Biochemist: The target is a bacterial helix-turn-helix domain-containing protein.

Target sequence: MAEHRNAIPNADSEKRSYSVAEAAEILGVSKRSIYKLCSANAFKTVRIGKKLRISRKSFDEWLDGDNNI

Starting nanobody sequence: EVQLVESGGGVVQPGGSLRLSCAASGFTFSRLPMYWYRQAAGIERELIASISYRGSAKYADSVKGRFTISRDNSENTMYLQMNSLRAEDTGLYYCVKFGILNLPPLDLEDFLHWGQGTLVTVSS

Predicted starting complex, target first:
Amino acid sequence: MAEHRNAIPNADSEKRSYSVAEAAEILGVSKRSIYKLCSANAFKTVRIGKKLRISRKSFDEWLDGDNNI
Amino acid sequence: EVQLVESGGGVVQPGGSLRLSCAASGFTFSRLPMYWYRQAAGIERELIASISYRGSAKYADSVKGRFTISRDNSENTMYLQMNSLRAEDTGLYYCVKFGILNLPPLDLEDFLHWGQGTLVTVSS
Repeated sequence: MAEHRNAIPNADSEKRSYSVAEAAEILGVSKRSIYKLCSANAFKTVRIGKKLRISRKSFDEWLDGDNNI
Repeated sequence: EVQLVESGGGVVQPGGSLRLSCAASGFTFSRLPMYWYRQAAGIERELIASISYRGSAKYADSVKGRFTISRDNSENTMYLQMNSLRAEDTGLYYCVKFGILNLPPLDLEDFLHWGQGTLVTVSS
């Protein structure tokens, strides 16, 4: 399938979310632990097909939350 | 494997200063908030300072104005500059990559990593 002329960059969707593997690497935890956080609604997620995607904005805000002090 | 190694503790007189360091590995240090806790004998651990990945710092009232948290992302190292030390600042100081208050009620062992601590003793 041909793309539009001056193909639209695909980076915006990838820059708006993390994969479970990416989040696990950032936090230094297992993927299992990331799934536990998702189930506890620590940050926003969406399912795209069979893949779980994590909102970058929500994840970063959760990491910087004022409730730490 | 996550590792957090504190250093810089020692014995100082009241009014003195110390600088603590925390060397970190096993996670993306530049993307995580970092925390200092302390524990005096016979009392619960106290969260005393936090620093966001962007360098924004917050302090417990007990140390505000005397302690300064900072980070060097190129060295994967966090610091605590402690000035105007008092006897009540005596305790074991821990570097933590997550504050315990930010985690939902989960099996915490995969998230929480504490160093062995570095001892600060303020005595005349």

All structures and outcomes here are computed predictions, not laboratory measurements.

What happens when the binder's arginine 31 goes to tyrosine and leucine 103 to phenylalanine?

Structural biologist: Arg31, in CDR1, forms a salt bridge with the target's Asp60, hydrogen-bonds to its Tyr18 and rests against its Ile26. Leu103, in CDR3, only grazes target Trp62. The pair is predicted to be severely damaging. No reliable pose emerges, so the lost salt bridge is only a suspect.

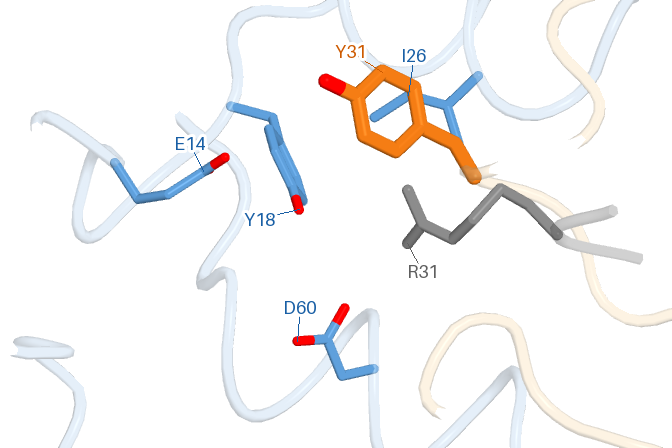
Arginine 31 to tyrosine, with the old side chain gray, the new one orange, and target Glu14, Tyr18, Ile26 and Asp60 blue. Each close-up shows one of several predicted models, with close polar atoms joined by dashes; some don't hold up in repeat predictions, and the text doesn't count them.

Biochemist: What about arginine 31 to phenylalanine with phenylalanine 111 to tryptophan?

Structural biologist: Arg31 has those same partners, while Phe111, in CDR3, lies against target Val29, Ser33 and Leu37. This mutant is expected to hurt, and its placement is also uncertain. Phenylalanine cannot replace arginine's polar bonds, and tryptophan may be too bulky, but either could be responsible.

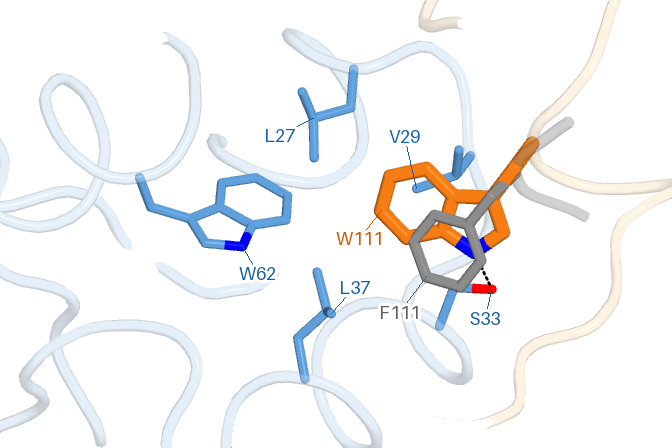
Phenylalanine 111 to tryptophan, beside target Leu27, Val29, Ser33, Leu37 and Trp62.

Biochemist: And phenylalanine 27 to methionine with tyrosine 59 to glycine?

Structural biologist: The binder's Phe27, in CDR1, skims the target from Glu25 to Gly28, and its Tyr59, in CDR2, brushes target Ile69. Predicted affinity is much lower, with no dependable pose. Such light contacts hardly explain that; perhaps the rings support the nanobody's own fold.

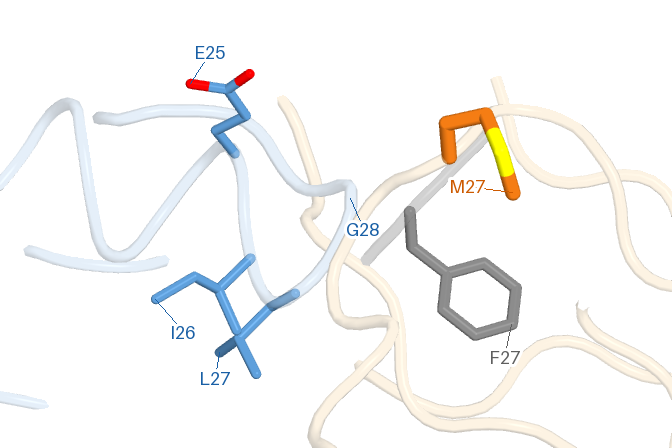
Phenylalanine 27 to methionine, laid onto the earlier pose, with target Glu25, Ile26, Leu27 and Gly28.

Biochemist: How does phenylalanine 98 to methionine fare?

Structural biologist: Phe98, in CDR3, meets a hydrophobic patch formed by target Leu27, Trp62 and Leu63. The mutation is predicted to be tolerated. Methionine keeps Leu27 and Trp62, apparently enough nonpolar contact, although binder Asp110 loses a hydrogen bond to target Ser30. The starting design remains the current lead.

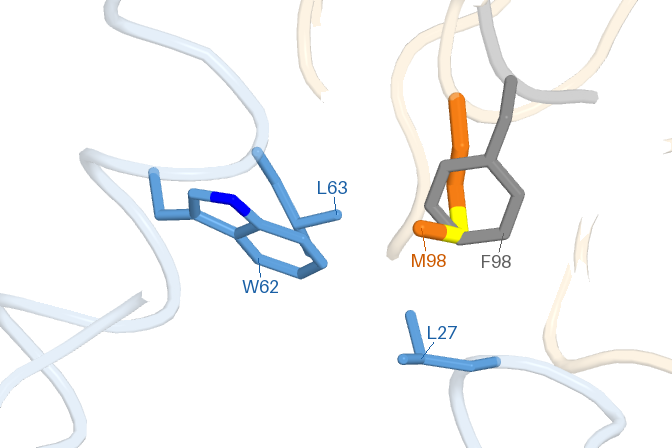
Phenylalanine 98 to methionine, with target Leu27, Trp62 and Leu63.

Biochemist: Suppose threonine 28 goes to lysine and phenylalanine 111 to isoleucine?

Structural biologist: Thr28, in CDR1, touches target Ile26, and their backbones share a hydrogen bond. Phe111 covers target Val29, Ser33 and Leu37. Predicted affinity is about the same, so neither mutation is kept. Lysine preserves the backbone bond and adds a salt bridge to target Glu25. Isoleucine retains Val29 and Leu37, while binder Leu108 settles against target Lys36 and Leu37, possibly compensating for the smaller side chain.

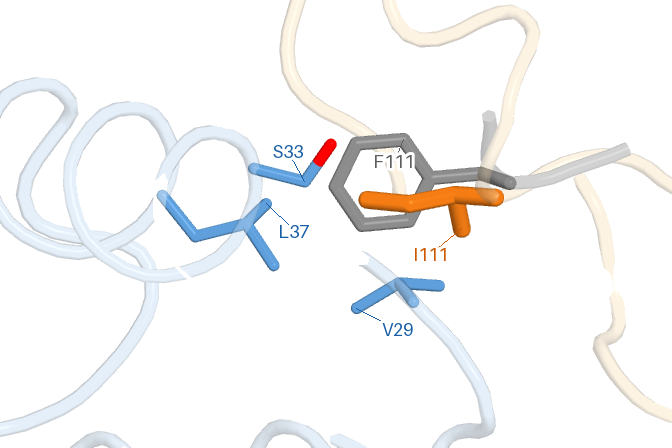
Phenylalanine 111 to isoleucine, with target Val29, Ser33 and Leu37.

Biochemist: What of proline 33 to glycine with aspartate 107 to serine?

Structural biologist: Pro33, in CDR1, sits against target Leu63, and Asp107, in CDR3, just reaches target Lys36. The modelled interface holds level, and the current lead stays. Gly33's backbone hydrogen-bonds to target Asn67, while Ser107 finds no lasting partner. Contacts around target Ile69 rearrange and binder Asp110 loses a bond to target Ser30, so gains and losses may cancel.

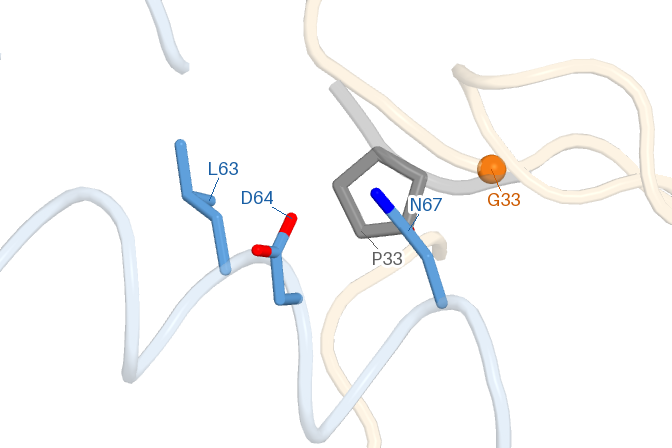
Proline 33 to glycine, with target Leu63, Asp64 and Asn67.

Biochemist: And serine 56 to arginine with glycine 99 to leucine?

Structural biologist: Neither Ser56, in CDR2, nor Gly99, in CDR3, has a stable contact with the target. Together the mutations are predicted to improve binding, and this becomes the current lead. Leu99 reaches target Leu27, Trp62 and Leu63, while Arg56 stays unengaged. The pose shifts: binder Phe98 leaves Trp62, Arg31 gains Leu63, and Tyr53 hydrogen-bonds to target Asp64. Leucine covering the hydrophobic patch is a plausible cause, though the two mutations are not separated.

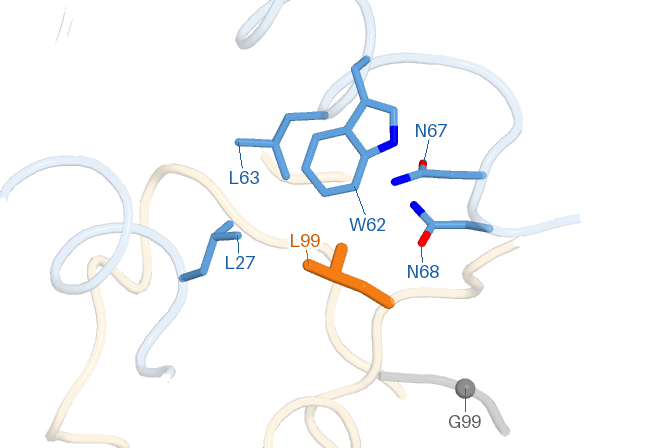
Glycine 99 to leucine, with the old binder laid onto the new pose beside target Leu27, Trp62, Leu63, Asn67 and Asn68.

Biochemist: What does proline 33 to asparagine do?

Structural biologist: In the current lead, Pro33 leans on target Asn68. The swap is expected to make little difference and is not retained. Asparagine keeps that contact, although binder Ile100 lets go of target Asn67 and Asn68. As with glycine, the proline ring looks dispensable.

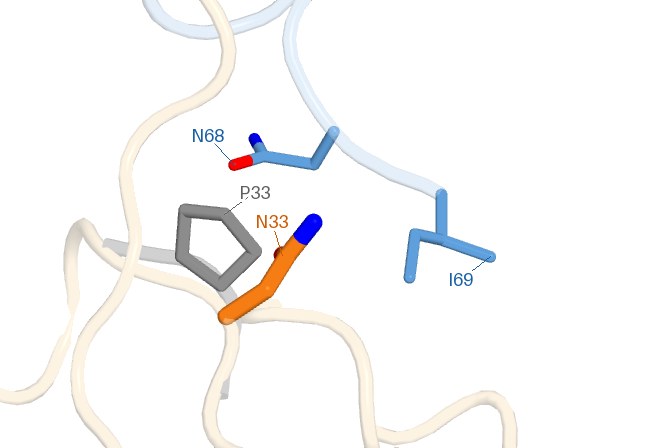
Proline 33 to asparagine, with target Asn68 and Ile69.

Biochemist: How about phenylalanine 98 to serine?

Structural biologist: Phe98 now has no persistent target contact. Serine is predicted to be tolerated, without displacing the current lead. It makes no contact either, and with binder Leu99 on the hydrophobic patch, the ring probably has little to contribute.

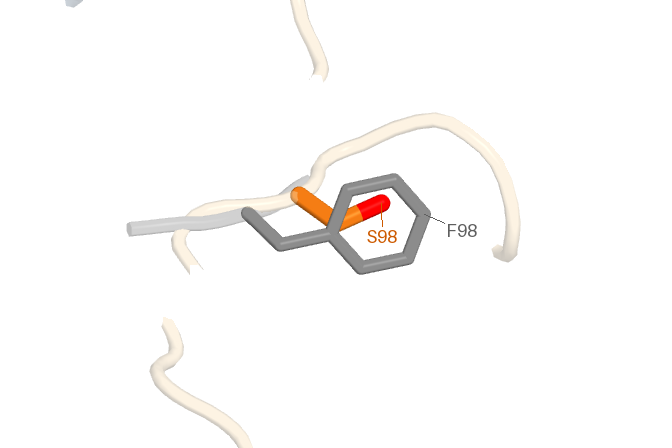
Phenylalanine 98 to serine, with no target residue close enough to draw.

Biochemist: What if arginine 31 goes to tyrosine and leucine 32 to isoleucine?

Structural biologist: Arg31 bonds to target Tyr18 and Asp60 and lies along Ile26 and Leu63. Its CDR1 neighbour Leu32 touches target Ile26 and Leu27. The modelled interface deteriorates sharply. Tyrosine keeps the Tyr18 bond and the packing, even adding target Phe59, but loses the salt bridge, while isoleucine loses Ile26. Extra packing seems a poor substitute for the charge, though isoleucine may share the blame.

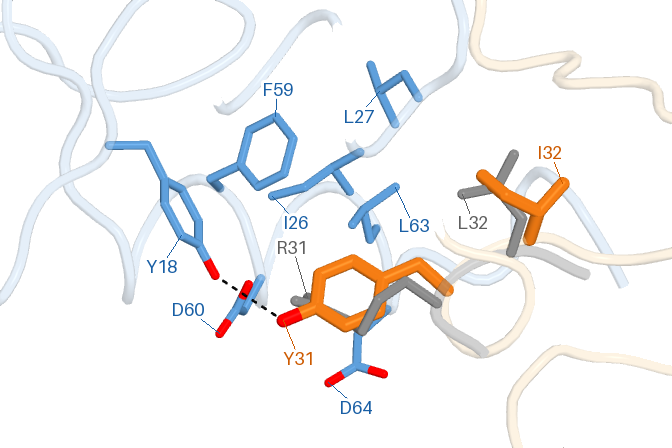
Arginine 31 to tyrosine and leucine 32 to isoleucine, with target Tyr18, Ile26, Leu27, Phe59, Asp60 and Leu63.

Biochemist: And arginine 31 to histidine, alone?

Structural biologist: Arginine again starts out bonded to target Tyr18 and Asp60. Histidine is predicted to impair binding. It still touches target Ile26 and Leu63, but drops the Tyr18 bond and offers Asp60 a hydrogen bond in place of a salt bridge. Binder Tyr53 also loses its bond to target Asp64. This single mutation suggests that arginine's reach and positive charge both matter.

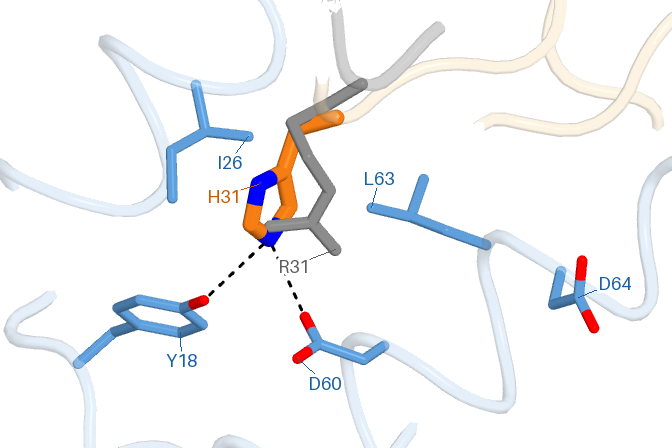
Arginine 31 to histidine, with target Tyr18, Ile26, Asp60, Leu63 and Asp64.

Biochemist: What comes of tyrosine 53 to serine with leucine 106 to valine?

Structural biologist: Tyr53, in CDR2, rests on target Asp64 and hydrogen-bonds to it; Leu106, in CDR3, grazes target Lys36. Predicted affinity is higher, and both mutations join the current lead. Ser53 forms hydrogen bonds with target Asn68, including backbone to backbone, whereas Val106 has no regular partner. The smaller serine may let the two main chains approach, though valine's share is unknown.

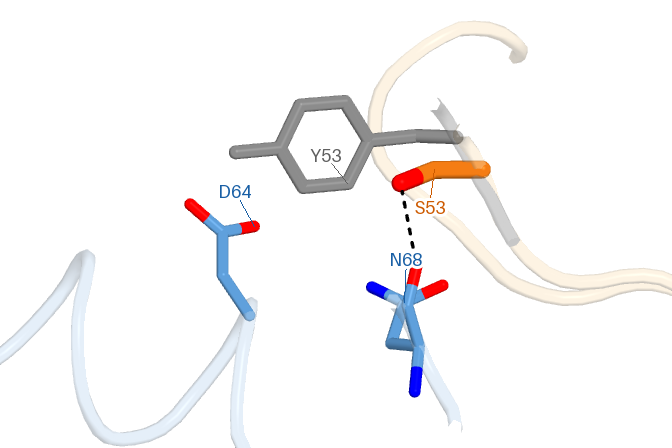
Tyrosine 53 to serine, with target Asp64 and Asn68.

Biochemist: And isoleucine 100 to valine?

Structural biologist: Ile100, in CDR3, has no firm contact at this stage. Predicted binding is essentially unchanged, so isoleucine stays. Valine brushes target Asn67, and binder Val106 meets target Leu37. Trimming a methyl group from an unengaged residue probably costs little.

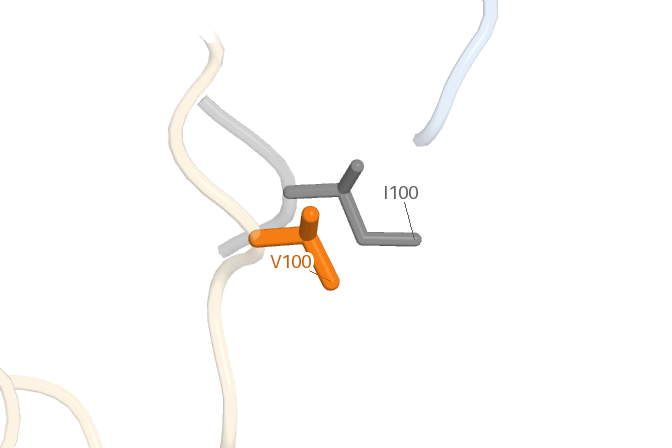
Isoleucine 100 to valine, with no target residue near enough to show.

Biochemist: What about proline 105 to glycine with glutamate 109 to serine?

Structural biologist: Neither CDR3 residue holds on to the target. The pair is predicted to be neutral and is not carried forward. The replacements make no stable contacts either, but binder Asp110 trades target Val29 and the Ser30 backbone for a salt bridge with target Lys36. Binder Leu99 loses target Leu27 as binder Leu103 gains target Ala42, so the changes may balance.

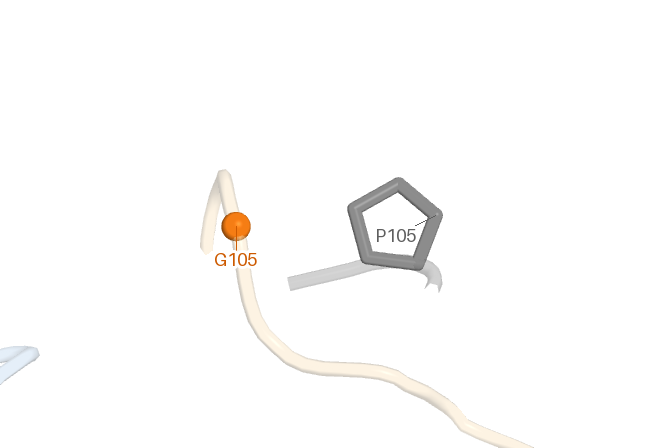
Proline 105 to glycine, with the old binder laid onto the new pose and no target residue close enough to draw.

Biochemist: How does phenylalanine 98 to arginine turn out?

Structural biologist: Phe98 still lacks a steady partner on the target. The mutation is predicted to be advantageous and enters the current lead. Arginine has no stable contact either, but binder Pro33 and Ser52 now meet target Asn67, and binder Ser50 meets target Ile69. The effect may be indirect; the contacts do not show how it arises.

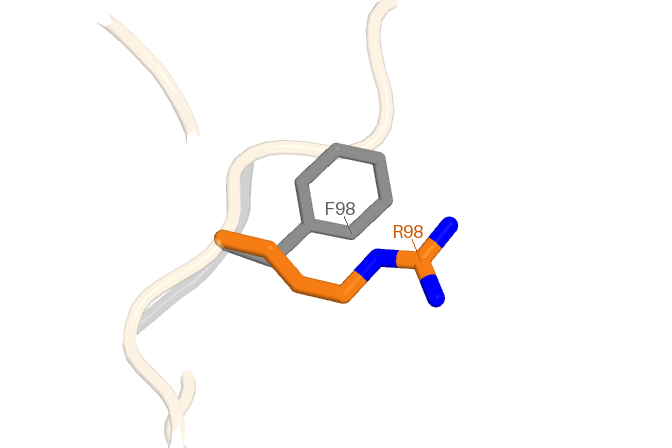
Phenylalanine 98 to arginine, with no target residue within drawing range.

Biochemist: And isoleucine 51 to tyrosine with alanine 57 to histidine?

Structural biologist: Both CDR2 residues lightly touch target Ile69. This mutant is expected to hurt badly. Neither new ring engages the target, binder Ser50 and Ser52 lose Ile69, and Ser52 also loses target Asn67. The added bulk may distort the part of CDR2 that receives the target's tail.

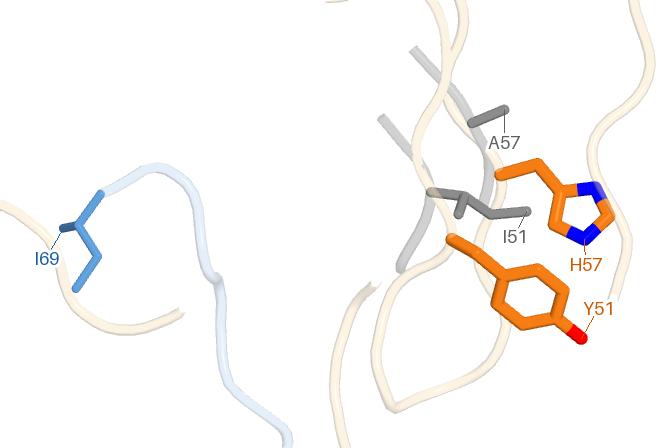
Isoleucine 51 to tyrosine and alanine 57 to histidine, with target Ile69.

Biochemist: What happens with serine 53 to tyrosine and leucine 99 to glycine?

Structural biologist: Ser53 now hydrogen-bonds to target Asn67, and Leu99 sits against target Leu27. Restoring both starting residues is predicted to impair binding greatly. The pose shifts, with Tyr53 against target Asp60 and Gly99 scarcely reaching target Asp66, while binder Arg31 loses target Leu63. Giving up both the tail bonds and the hydrophobic contact is the likely cost, though their shares cannot be separated.

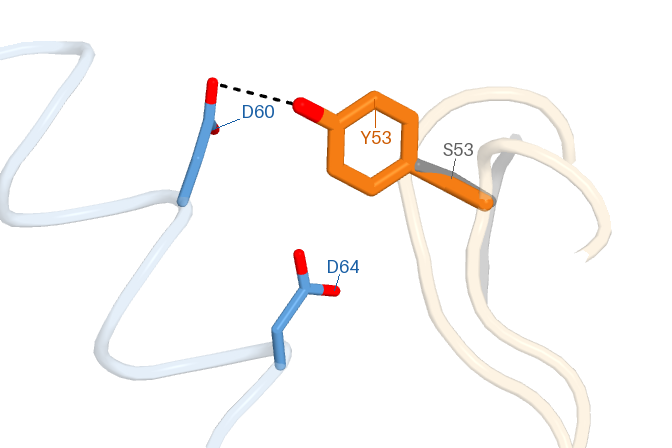
Serine 53 to tyrosine, with the old binder laid onto the new pose beside target Asp60 and Asp64.

Biochemist: Which design comes out best overall?

Structural biologist: The one combining tyrosine 53 to serine, serine 56 to arginine, phenylalanine 98 to arginine, glycine 99 to leucine and leucine 106 to valine. Its predicted binding is far better than the starting nanobody's, and its interface is confidently modelled.

Final sequence: EVQLVESGGGVVQPGGSLRLSCAASGFTFSRLPMYWYRQAAGIERELIASISSRGRAKYADSVKGRFTISRDNSENTMYLQMNSLRAEDTGLYYCVKRLILNLPPVDLEDFLHWGQGTLVTVSS

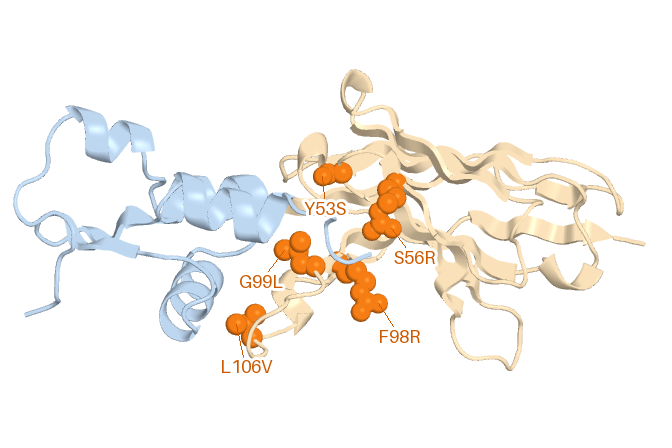
The whole final complex, with the target pale blue, the binder pale orange and side chains that differ from the start as orange spheres.

Biochemist: So what does this target want from a binder?

Structural biologist: In CDR1, the predictions favor arginine at 31, which in the final model bonds to target Tyr18 and pairs with the acidic Asp60 and Asp64. They also favor nonpolar cover for target Leu27, Trp62 and Leu63, supplied by binder Leu32, Leu99 and Leu101.

For the target's tail, they favor a compact CDR2. Binder Ser50, Ser52 and Ser53 accommodate target Asn67 and Ile69, and binder Arg56 ends up in a salt bridge with target Asp66. In CDR3, Asp110 hydrogen-bonds to target Ser30 and Ser33, and a hydrophobic residue at 111 covers target Val29 and Leu37. Arginine is preferred at 98 despite making no steady contact, while binder positions 33, 100, 105 and 109 accept the substitutions tried.

The predictions argue against replacing the binder's Arg31 and against three paired changes: removing the rings at 27 and 59, adding bulk at 51 and 57, and returning to tyrosine at 53 with glycine at 99.